Engineer: The target is a DUF2513 domain-containing protein.

Target sequence: MKLNPDCVRDILLTAEENCDFLSPWDFHKGDSIDRLNSYSHEEIAYHIRQCELSRLLEAVEYCDGGDWITITDLTPDGHKFLADIRSDTVWKDVKEVSQKVGSSSLSSLSQIATGIISAIIKSHLGIT

Starting binder sequence: MKALEEMSDPKLGRYAYESLGVVAKLRREYLPGASEEEIRDQARHHLRKFFKGKGVSEEEIEAIVDDFVEEYYSQ

Folding the sequences together gives this model.
Amino acid sequence: MKLNPDCVRDILLTAEENCDFLSPWDFHKGDSIDRLNSYSHEEIAYHIRQCELSRLLEAVEYCDGGDWITITDLTPDGHKFLADIRSDTVWKDVKEVSQKVGSSSLSSLSQIATGIISAIIKSHLGIT
Amino acid sequence: MKALEEMSDPKLGRYAYESLGVVAKLRREYLPGASEEEIRDQARHHLRKFFKGKGVSEEEIEAIVDDFVEEYYSQ
């Protein structure tokens, strides 16, 4: 399946809202979650796995043939990436740069996001 | 696990029990000195989140919490 960056971002936002201290997020096929309602369960499950393999999510378990997915928390890297891409303005720019460089991997999206945030910080500090 | 067996949806009941098993494992690993009240509060919090929008009453949740706490201290 082709990587959908918006699905990744929506999963990370949902994990932030639903993972609590020692209380995992239990995601079931058919759950109505506003951020995720436009994606099929197959697309959500695929992108959860991509986040796990990229070490953005901690202790993901696939139960009941994948119809029930338990996500323990965001990792430190997951929190950092989400913080960088939370702004819709930044996210739009990240996706535009990704298209121009011809790469949409999670690794490249993370590097692009870091670069954009650094440029914003330097601009605020008067550093060029 | 009597409260879980009396649910109208046995699959949902089994999932709730397995999900609390993860909570128990995490608590034993990271907060092994917790009071019974702390365990009850976390189990309630977790089950309210687990059953959100699924038509499970607070009374049913409390019965599951009671069974969970009994199991937690039997191990």

Analyst: All structures and outcomes here are computed predictions, with no experimental check.

Engineer: Binder L26, in helix 2, rests against target L22 and P24. Should L26W count as a gain-of-binding variant?

Analyst: No, the predicted effect is neutral, so the starting design remains our template, the best so far. Tryptophan contacts target A59 instead, and salt bridges shift elsewhere, so gains may offset losses.

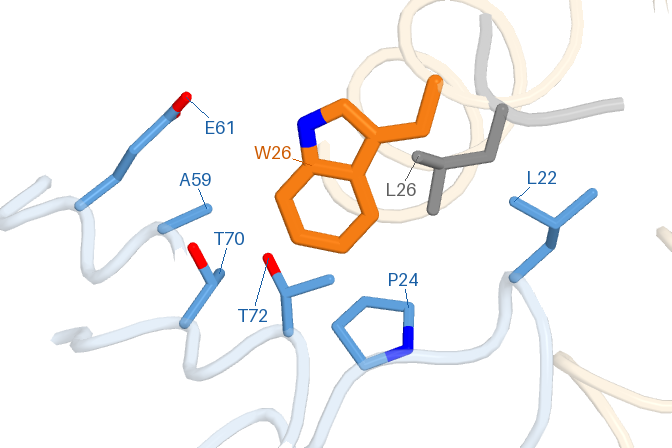
Binder L26W, old side chain gray and new orange, with target residues including L22, P24 and A59 in blue. Only one of the repeated predictions is pictured each time, with dashes for its possible hydrogen bonds; a bond that most other predictions lack is treated as absent in the text.

Engineer: Binder R27, in helix 2, only grazes target L22. Would R27I strengthen the grip?

Analyst: Yes, predicted binding strengthens greatly, and R27I enters the template. Isoleucine also just grazes target L22, so contacts don't explain the gain. Possibly a nonpolar residue fits better beside that leucine or within the binder's fold.

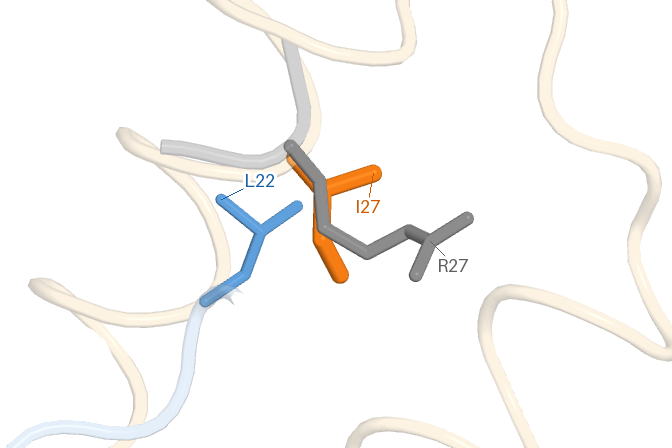
Binder R27I beside target L22.

Engineer: Binder Y30, in helix 2, touches target L22, while binder F50, in helix 3, lies against target D26 and H28. Does Y30R with F50N retain less affinity than the template?

Analyst: No, predicted affinity is about the same, and neither is kept. The arginine forms a salt bridge with target E58 and a hydrogen bond to target F21's backbone. The asparagine bonds to the target backbone at P24 and D26. These polar contacts may compensate for lost aromatic packing.

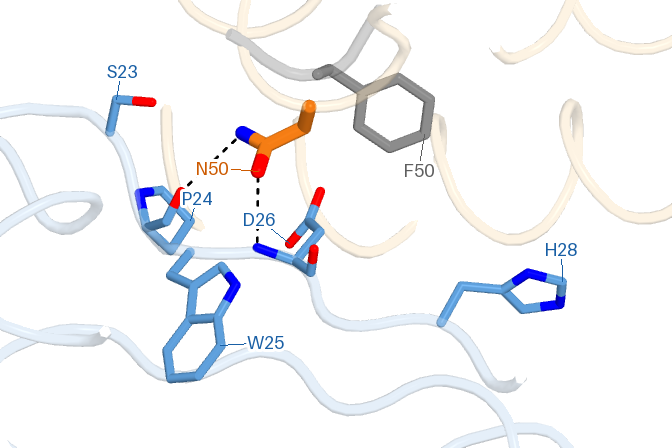
Binder F50N with target P24, D26 and H28.

Engineer: Binder E18, in helix 2, leans on target W68. Binder H46, in helix 3, hydrogen-bonds to target S23 and D26 and touches P24. What does E18K with H46R do to binding?

Analyst: It sharply weakens predicted binding, and both are dropped. No reliable bound arrangement emerges, so I can't describe new contacts or blame either substitution alone.

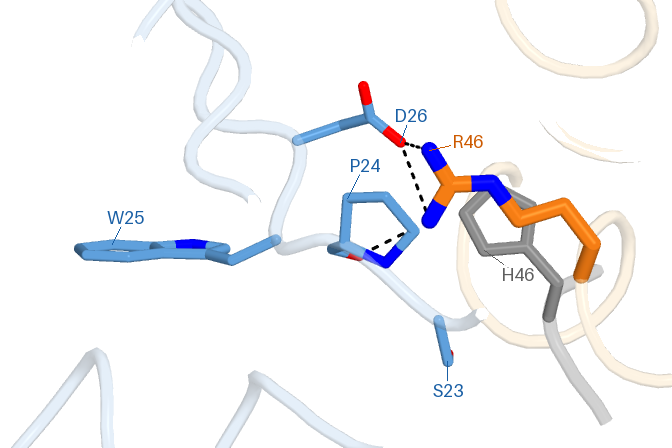
Binder H46R with target S23, P24 and D26.

Engineer: Binder V23, in helix 2, brushes target L22 and P24, and binder loop residue K54 pairs with target D31. Is V23L with K54G better, worse or the same?

Analyst: Much worse in the prediction, so the template stands. Glycine loses the salt bridge, and leucine only skims target L22. Binder S19 also loses its hydrogen bond to target D26. Either substitution could be responsible.

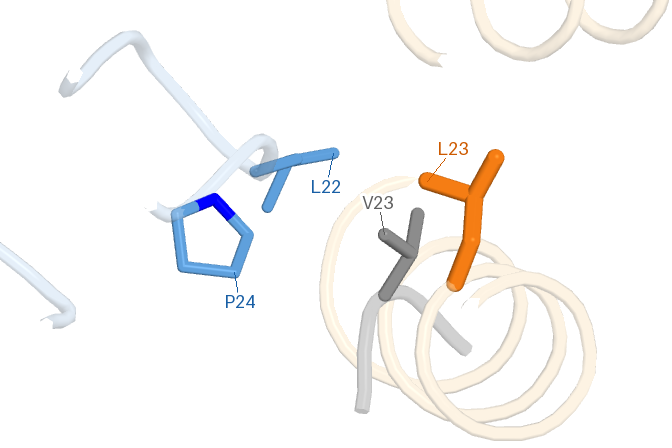
Binder V23L near target L22 and P24.

Engineer: Does V23L alone, replacing that lightly touching valine, make a better or a worse binder?

Analyst: A far worse one, as modelled, so V23L is harmful even without K54G and is discarded. Leucine presses against target L22, while binder S19, L26 and Q42 lose contacts with target D26, P24 and F21, respectively. The extra bulk probably nudges the surfaces apart.

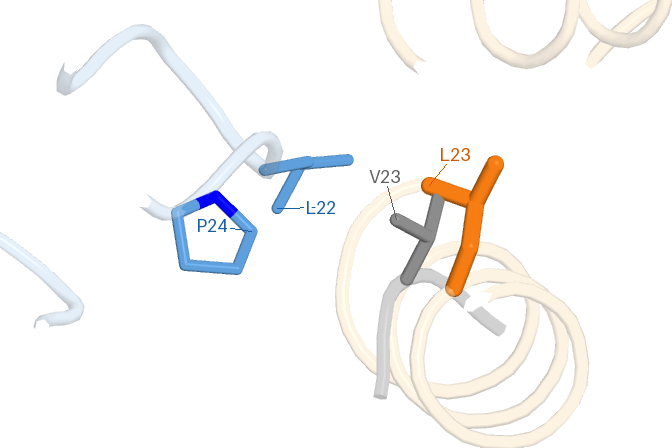
Binder V23L with target L22 and P24.

Engineer: In helix 2, binder Y15 lies against target H28, D64 and W68, hydrogen-bonding to D64, while binder V22 hardly reaches target P24. Is Y15N with V22R a gain-of-binding variant?

Analyst: Yes, it gains predicted binding, and both join the template. Asparagine keeps only the contact with target W68, but arginine forms a salt bridge with target E61 and touches T70. That charge pairing may help, though neither substitution is isolated here.

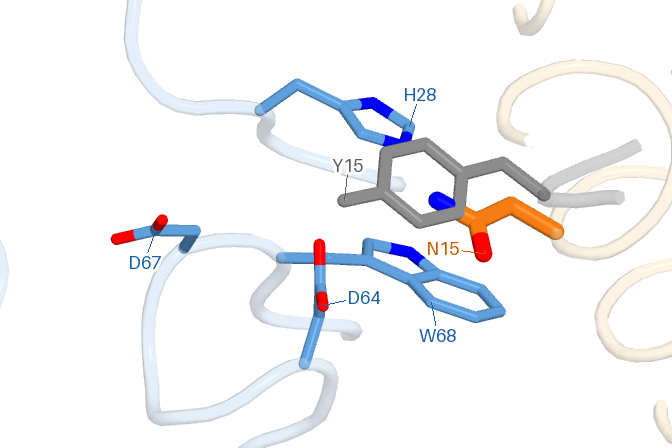
Binder Y15N with target H28, D64 and W68.

Engineer: Binder R22 now meets target E61 and T70, and binder L26 covers target L22 and P24. Would R22K with L26R tighten the grip?

Analyst: No, the predicted grip is much weaker, and neither is adopted. Lysine keeps the salt bridge, and arginine keeps leucine's contacts while hydrogen-bonding to target T72. Binder Q42 loses its bonds to the target backbone. One plausible cost is shielding a charge from water against a nonpolar patch.

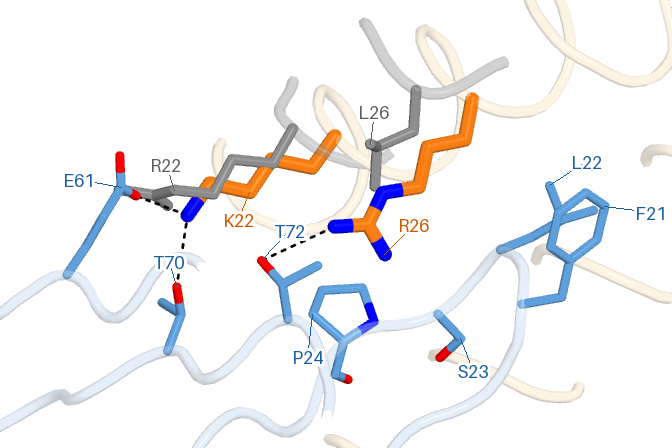
Binder L26R and R22K with target L22, P24, E61 and T72.

Engineer: Replacing those same two residues, does R22K with L26K retain less affinity than the template?

Analyst: Yes, it is expected to retain less, so it is set aside. Binder K22 pairs with target E61 and hydrogen-bonds to T70, but binder K26 holds target L22 without P24. Charge on that nonpolar patch is again a suspect.

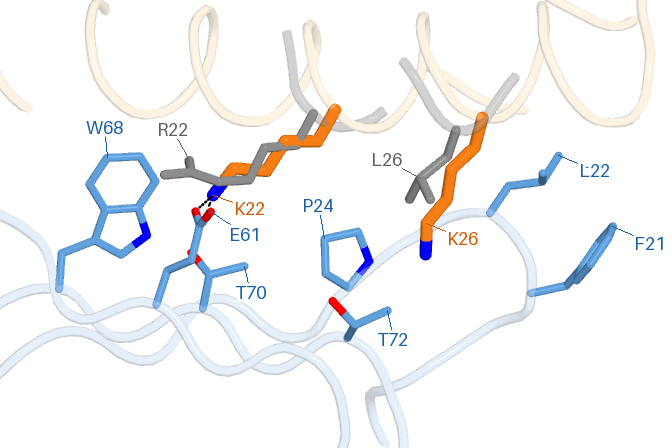
Binder R22K and L26K with target L22, P24, E61 and T70.

Engineer: Binder F50 sets its ring against target D26 and H28. What does F50V do to binding?

Analyst: It weakens predicted binding severely, so phenylalanine stays. Valine touches target D26 and W68 but misses H28, and binder E18 comes off target W68. A short, branched, nonpolar side chain may neither fill the ring's space nor compensate with hydrogen bonds.

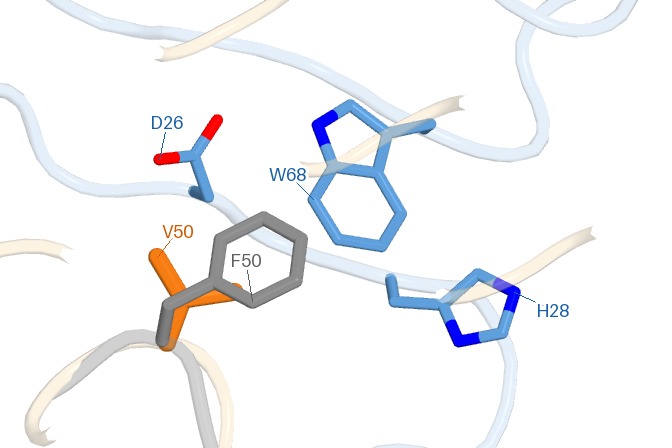
Binder F50V with target D26, H28 and W68.

Engineer: Is L26K alone, replacing the binder leucine over target L22 and P24, better, worse or the same?

Analyst: Far worse by prediction, and leucine stays. Lysine keeps target L22 but loses P24, and binder Q42 loses its bonds to the target backbone. With tryptophan tolerated here and every charged variant losing ground, this position appears to need a hydrophobic side chain.

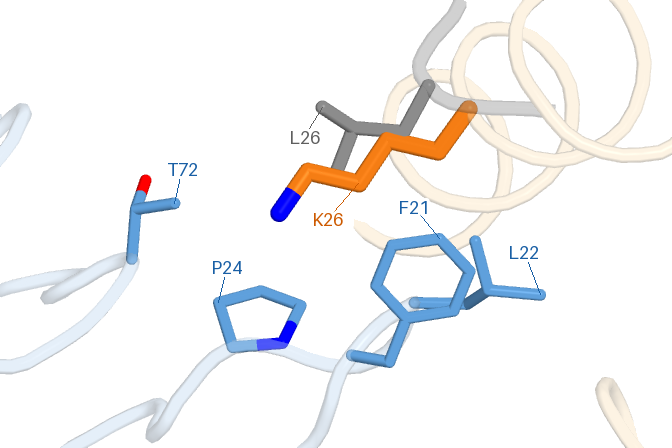
Binder L26K with target F21, L22 and P24.

Engineer: Binder K49, in helix 3, forms a salt bridge with target D20 and hydrogen-bonds to target S23 and the backbone at N18 and S23. Does K49L make a better or a worse binder?

Analyst: A much worse predicted binder, so lysine remains. Leucine makes only glancing contact with target N18 and S23. It has no charge or side-chain hydrogen-bond donor, so losing that polar network is the likely cause.

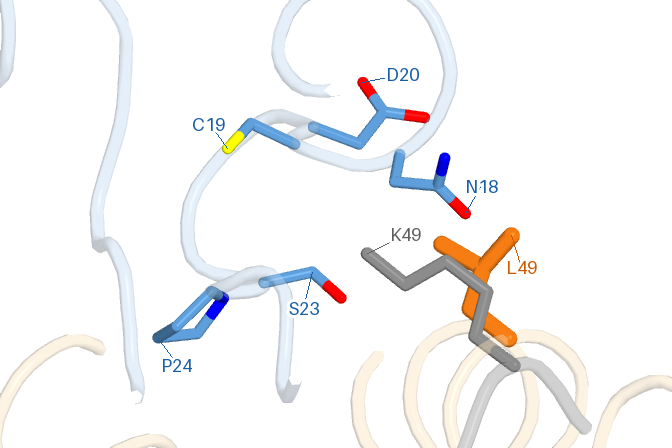
Binder K49L with target N18, D20 and S23.

Engineer: Binder R22 contacts target E61 and T70, and binder F50 contacts target D26 and H28. Does R22K with F50Y count as a gain?

Analyst: No, it is neutral for computed binding, and the template is unchanged. Lysine still pairs with target E61, while tyrosine rests on target D26 and hydrogen-bonds to H28. Preserving the charge and the ring probably explains the tolerance.

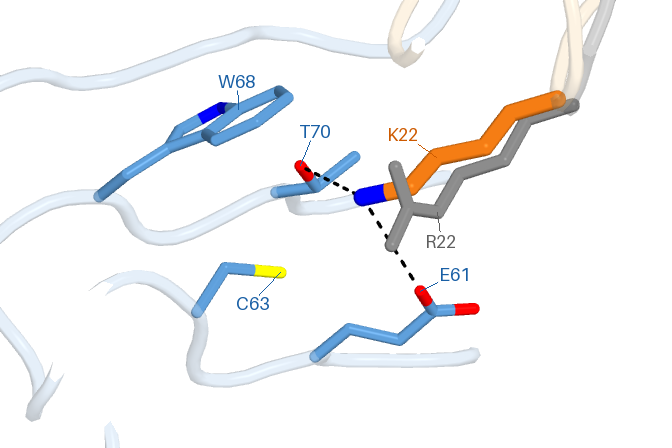
Binder R22K with target E61 and T70.

Engineer: Binder N15 touches only target W68. Would N15R strengthen the grip?

Analyst: Yes, it strengthens predicted binding and is carried forward. Arginine lies along target H28, D64 and W68, with a hydrogen bond to H28 and a salt bridge to D64. Binder R14 also replaces binder K11 in pairing with that aspartate. A long, positive side chain seems to suit this aromatic and acidic patch.

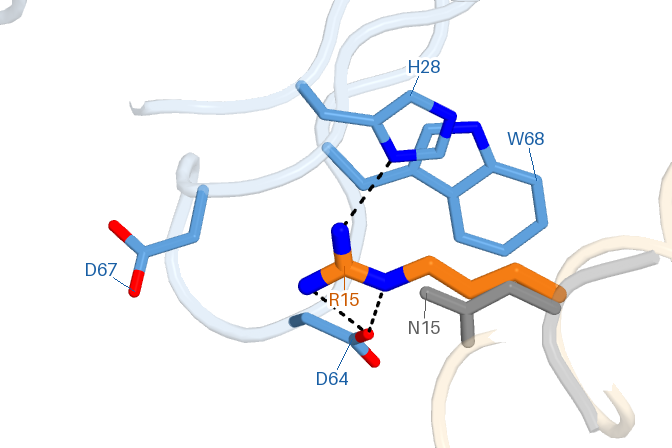
Binder N15R with target H28, D64 and W68.

Engineer: Binder I27 has only marginal contact with target L22. Does I27M retain less affinity?

Analyst: No, modelled affinity is about equal, and isoleucine stays. Methionine's contact is just as slight, consistent with nonpolar character, or simply the absence of arginine, mattering more than exact shape.

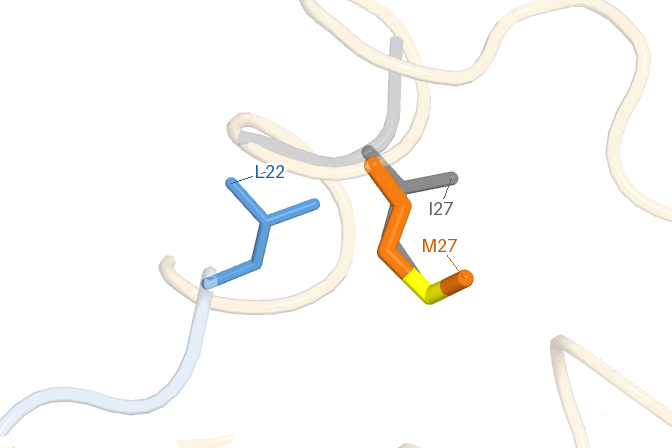
Binder I27M beside target L22.

Engineer: Binder Q42, in helix 3, hydrogen-bonds to the target backbone at F21 and L22. What does Q42I do to binding?

Analyst: Nothing notable; predicted binding holds steady, and glutamine remains. Isoleucine trades those bonds for packing against target L22. They appear replaceable, so their loss alone may not explain the earlier setbacks.

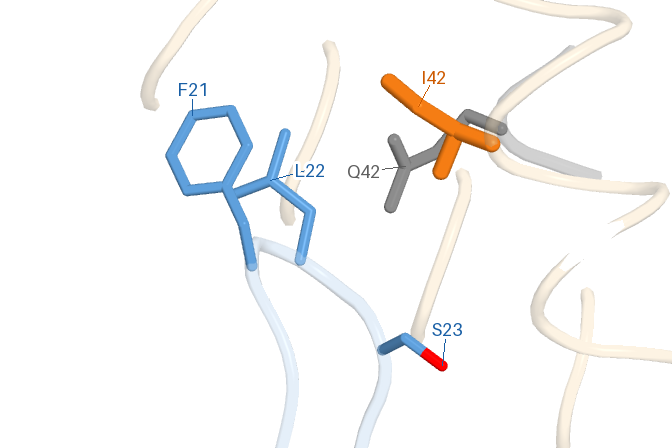
Binder Q42I with target F21 and L22.

Engineer: Binder K11, in helix 2, now only brushes target D64. Is K11V better, worse or the same?

Analyst: About the same in the prediction, and it isn't kept. Valine also scarcely reaches target D64. With binder R14 and R15 already pairing there, the lysine's charge is probably redundant.

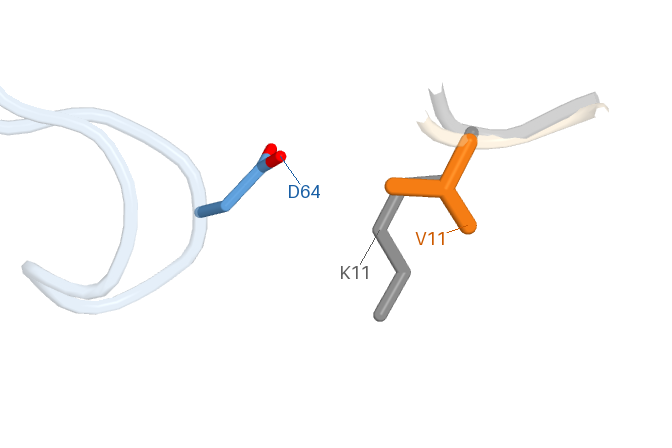
Binder K11V near target D64.

Engineer: Binder Y30 rests on target L22, and binder F50 on target D26 and H28. Does Y30K with F50W make a better or a worse binder?

Analyst: A far worse one, as computed, and both are dropped. Lysine still touches target L22, and tryptophan adds target W68 to phenylalanine's contacts, but binder H46 loses its packing against target P24. The larger ring may shift the fit, though the lysine could also contribute.

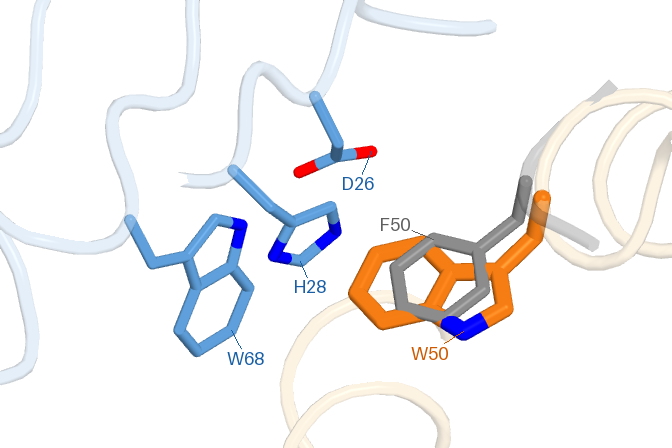
Binder F50W with target D26, H28 and W68.

Engineer: Binder R22 pairs with target E61 and now leans on target W68. Is R22N a gain-of-binding variant?

Analyst: No, predicted binding is about level, so arginine stays. Asparagine gives up both contacts and merely grazes target P24. The contacts don't explain this tolerance, but the salt bridge looks dispensable in this template.

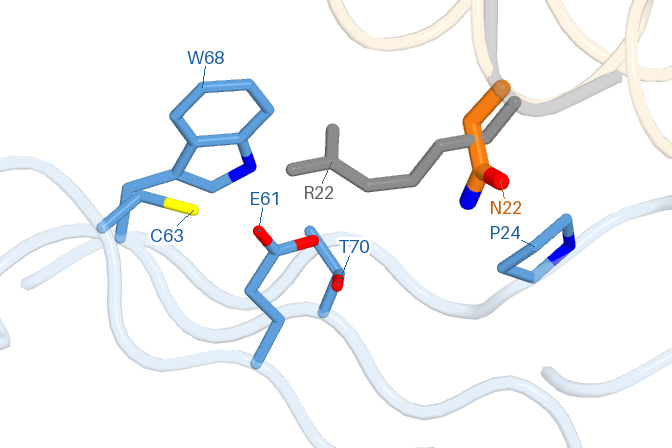
Binder R22N with target P24, E61 and W68.

Engineer: Which design is best overall?

Analyst: The one carrying Y15R, V22R and R27I relative to the start. It is predicted to bind far better than the starting design, with a confidently modelled interface.

Final sequence: MKALEEMSDPKLGRRAYESLGRVAKLIREYLPGASEEEIRDQARHHLRKFFKGKGVSEEEIEAIVDDFVEEYYSQ

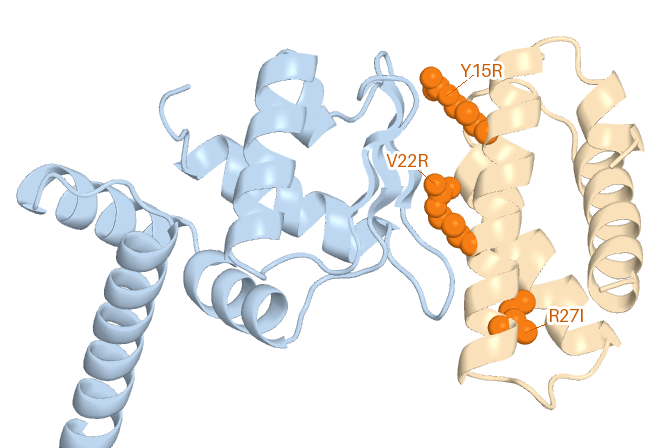
The whole final complex, target pale blue and binder pale orange, with side chains that differ from the start as orange spheres.

Engineer: What does this target want from a binder?

Analyst: The predictions favor hydrophobic cover for target L22 and P24, with positive side chains reaching nearby acids. On binder helix 2, that means leucine or tryptophan at 26, compact valine at 23, and isoleucine or methionine rather than arginine at 27. Binder R15 suits target H28, D64 and W68, while binder positions 11 and 22 are more forgiving.

On helix 3, they favor binder K49 for target D20 and the neighboring backbone, and binder F50 against target D26 and H28. Tyrosine and asparagine at binder position 50 are tolerated in paired variants, and position 42 accepts glutamine or isoleucine.

In the binder, the predictions argue against positive charge at 26 and against V23L, K49L and F50V. They also disfavor E18K with H46R and Y30K with F50W, though the responsible substitution in each pair remains unresolved.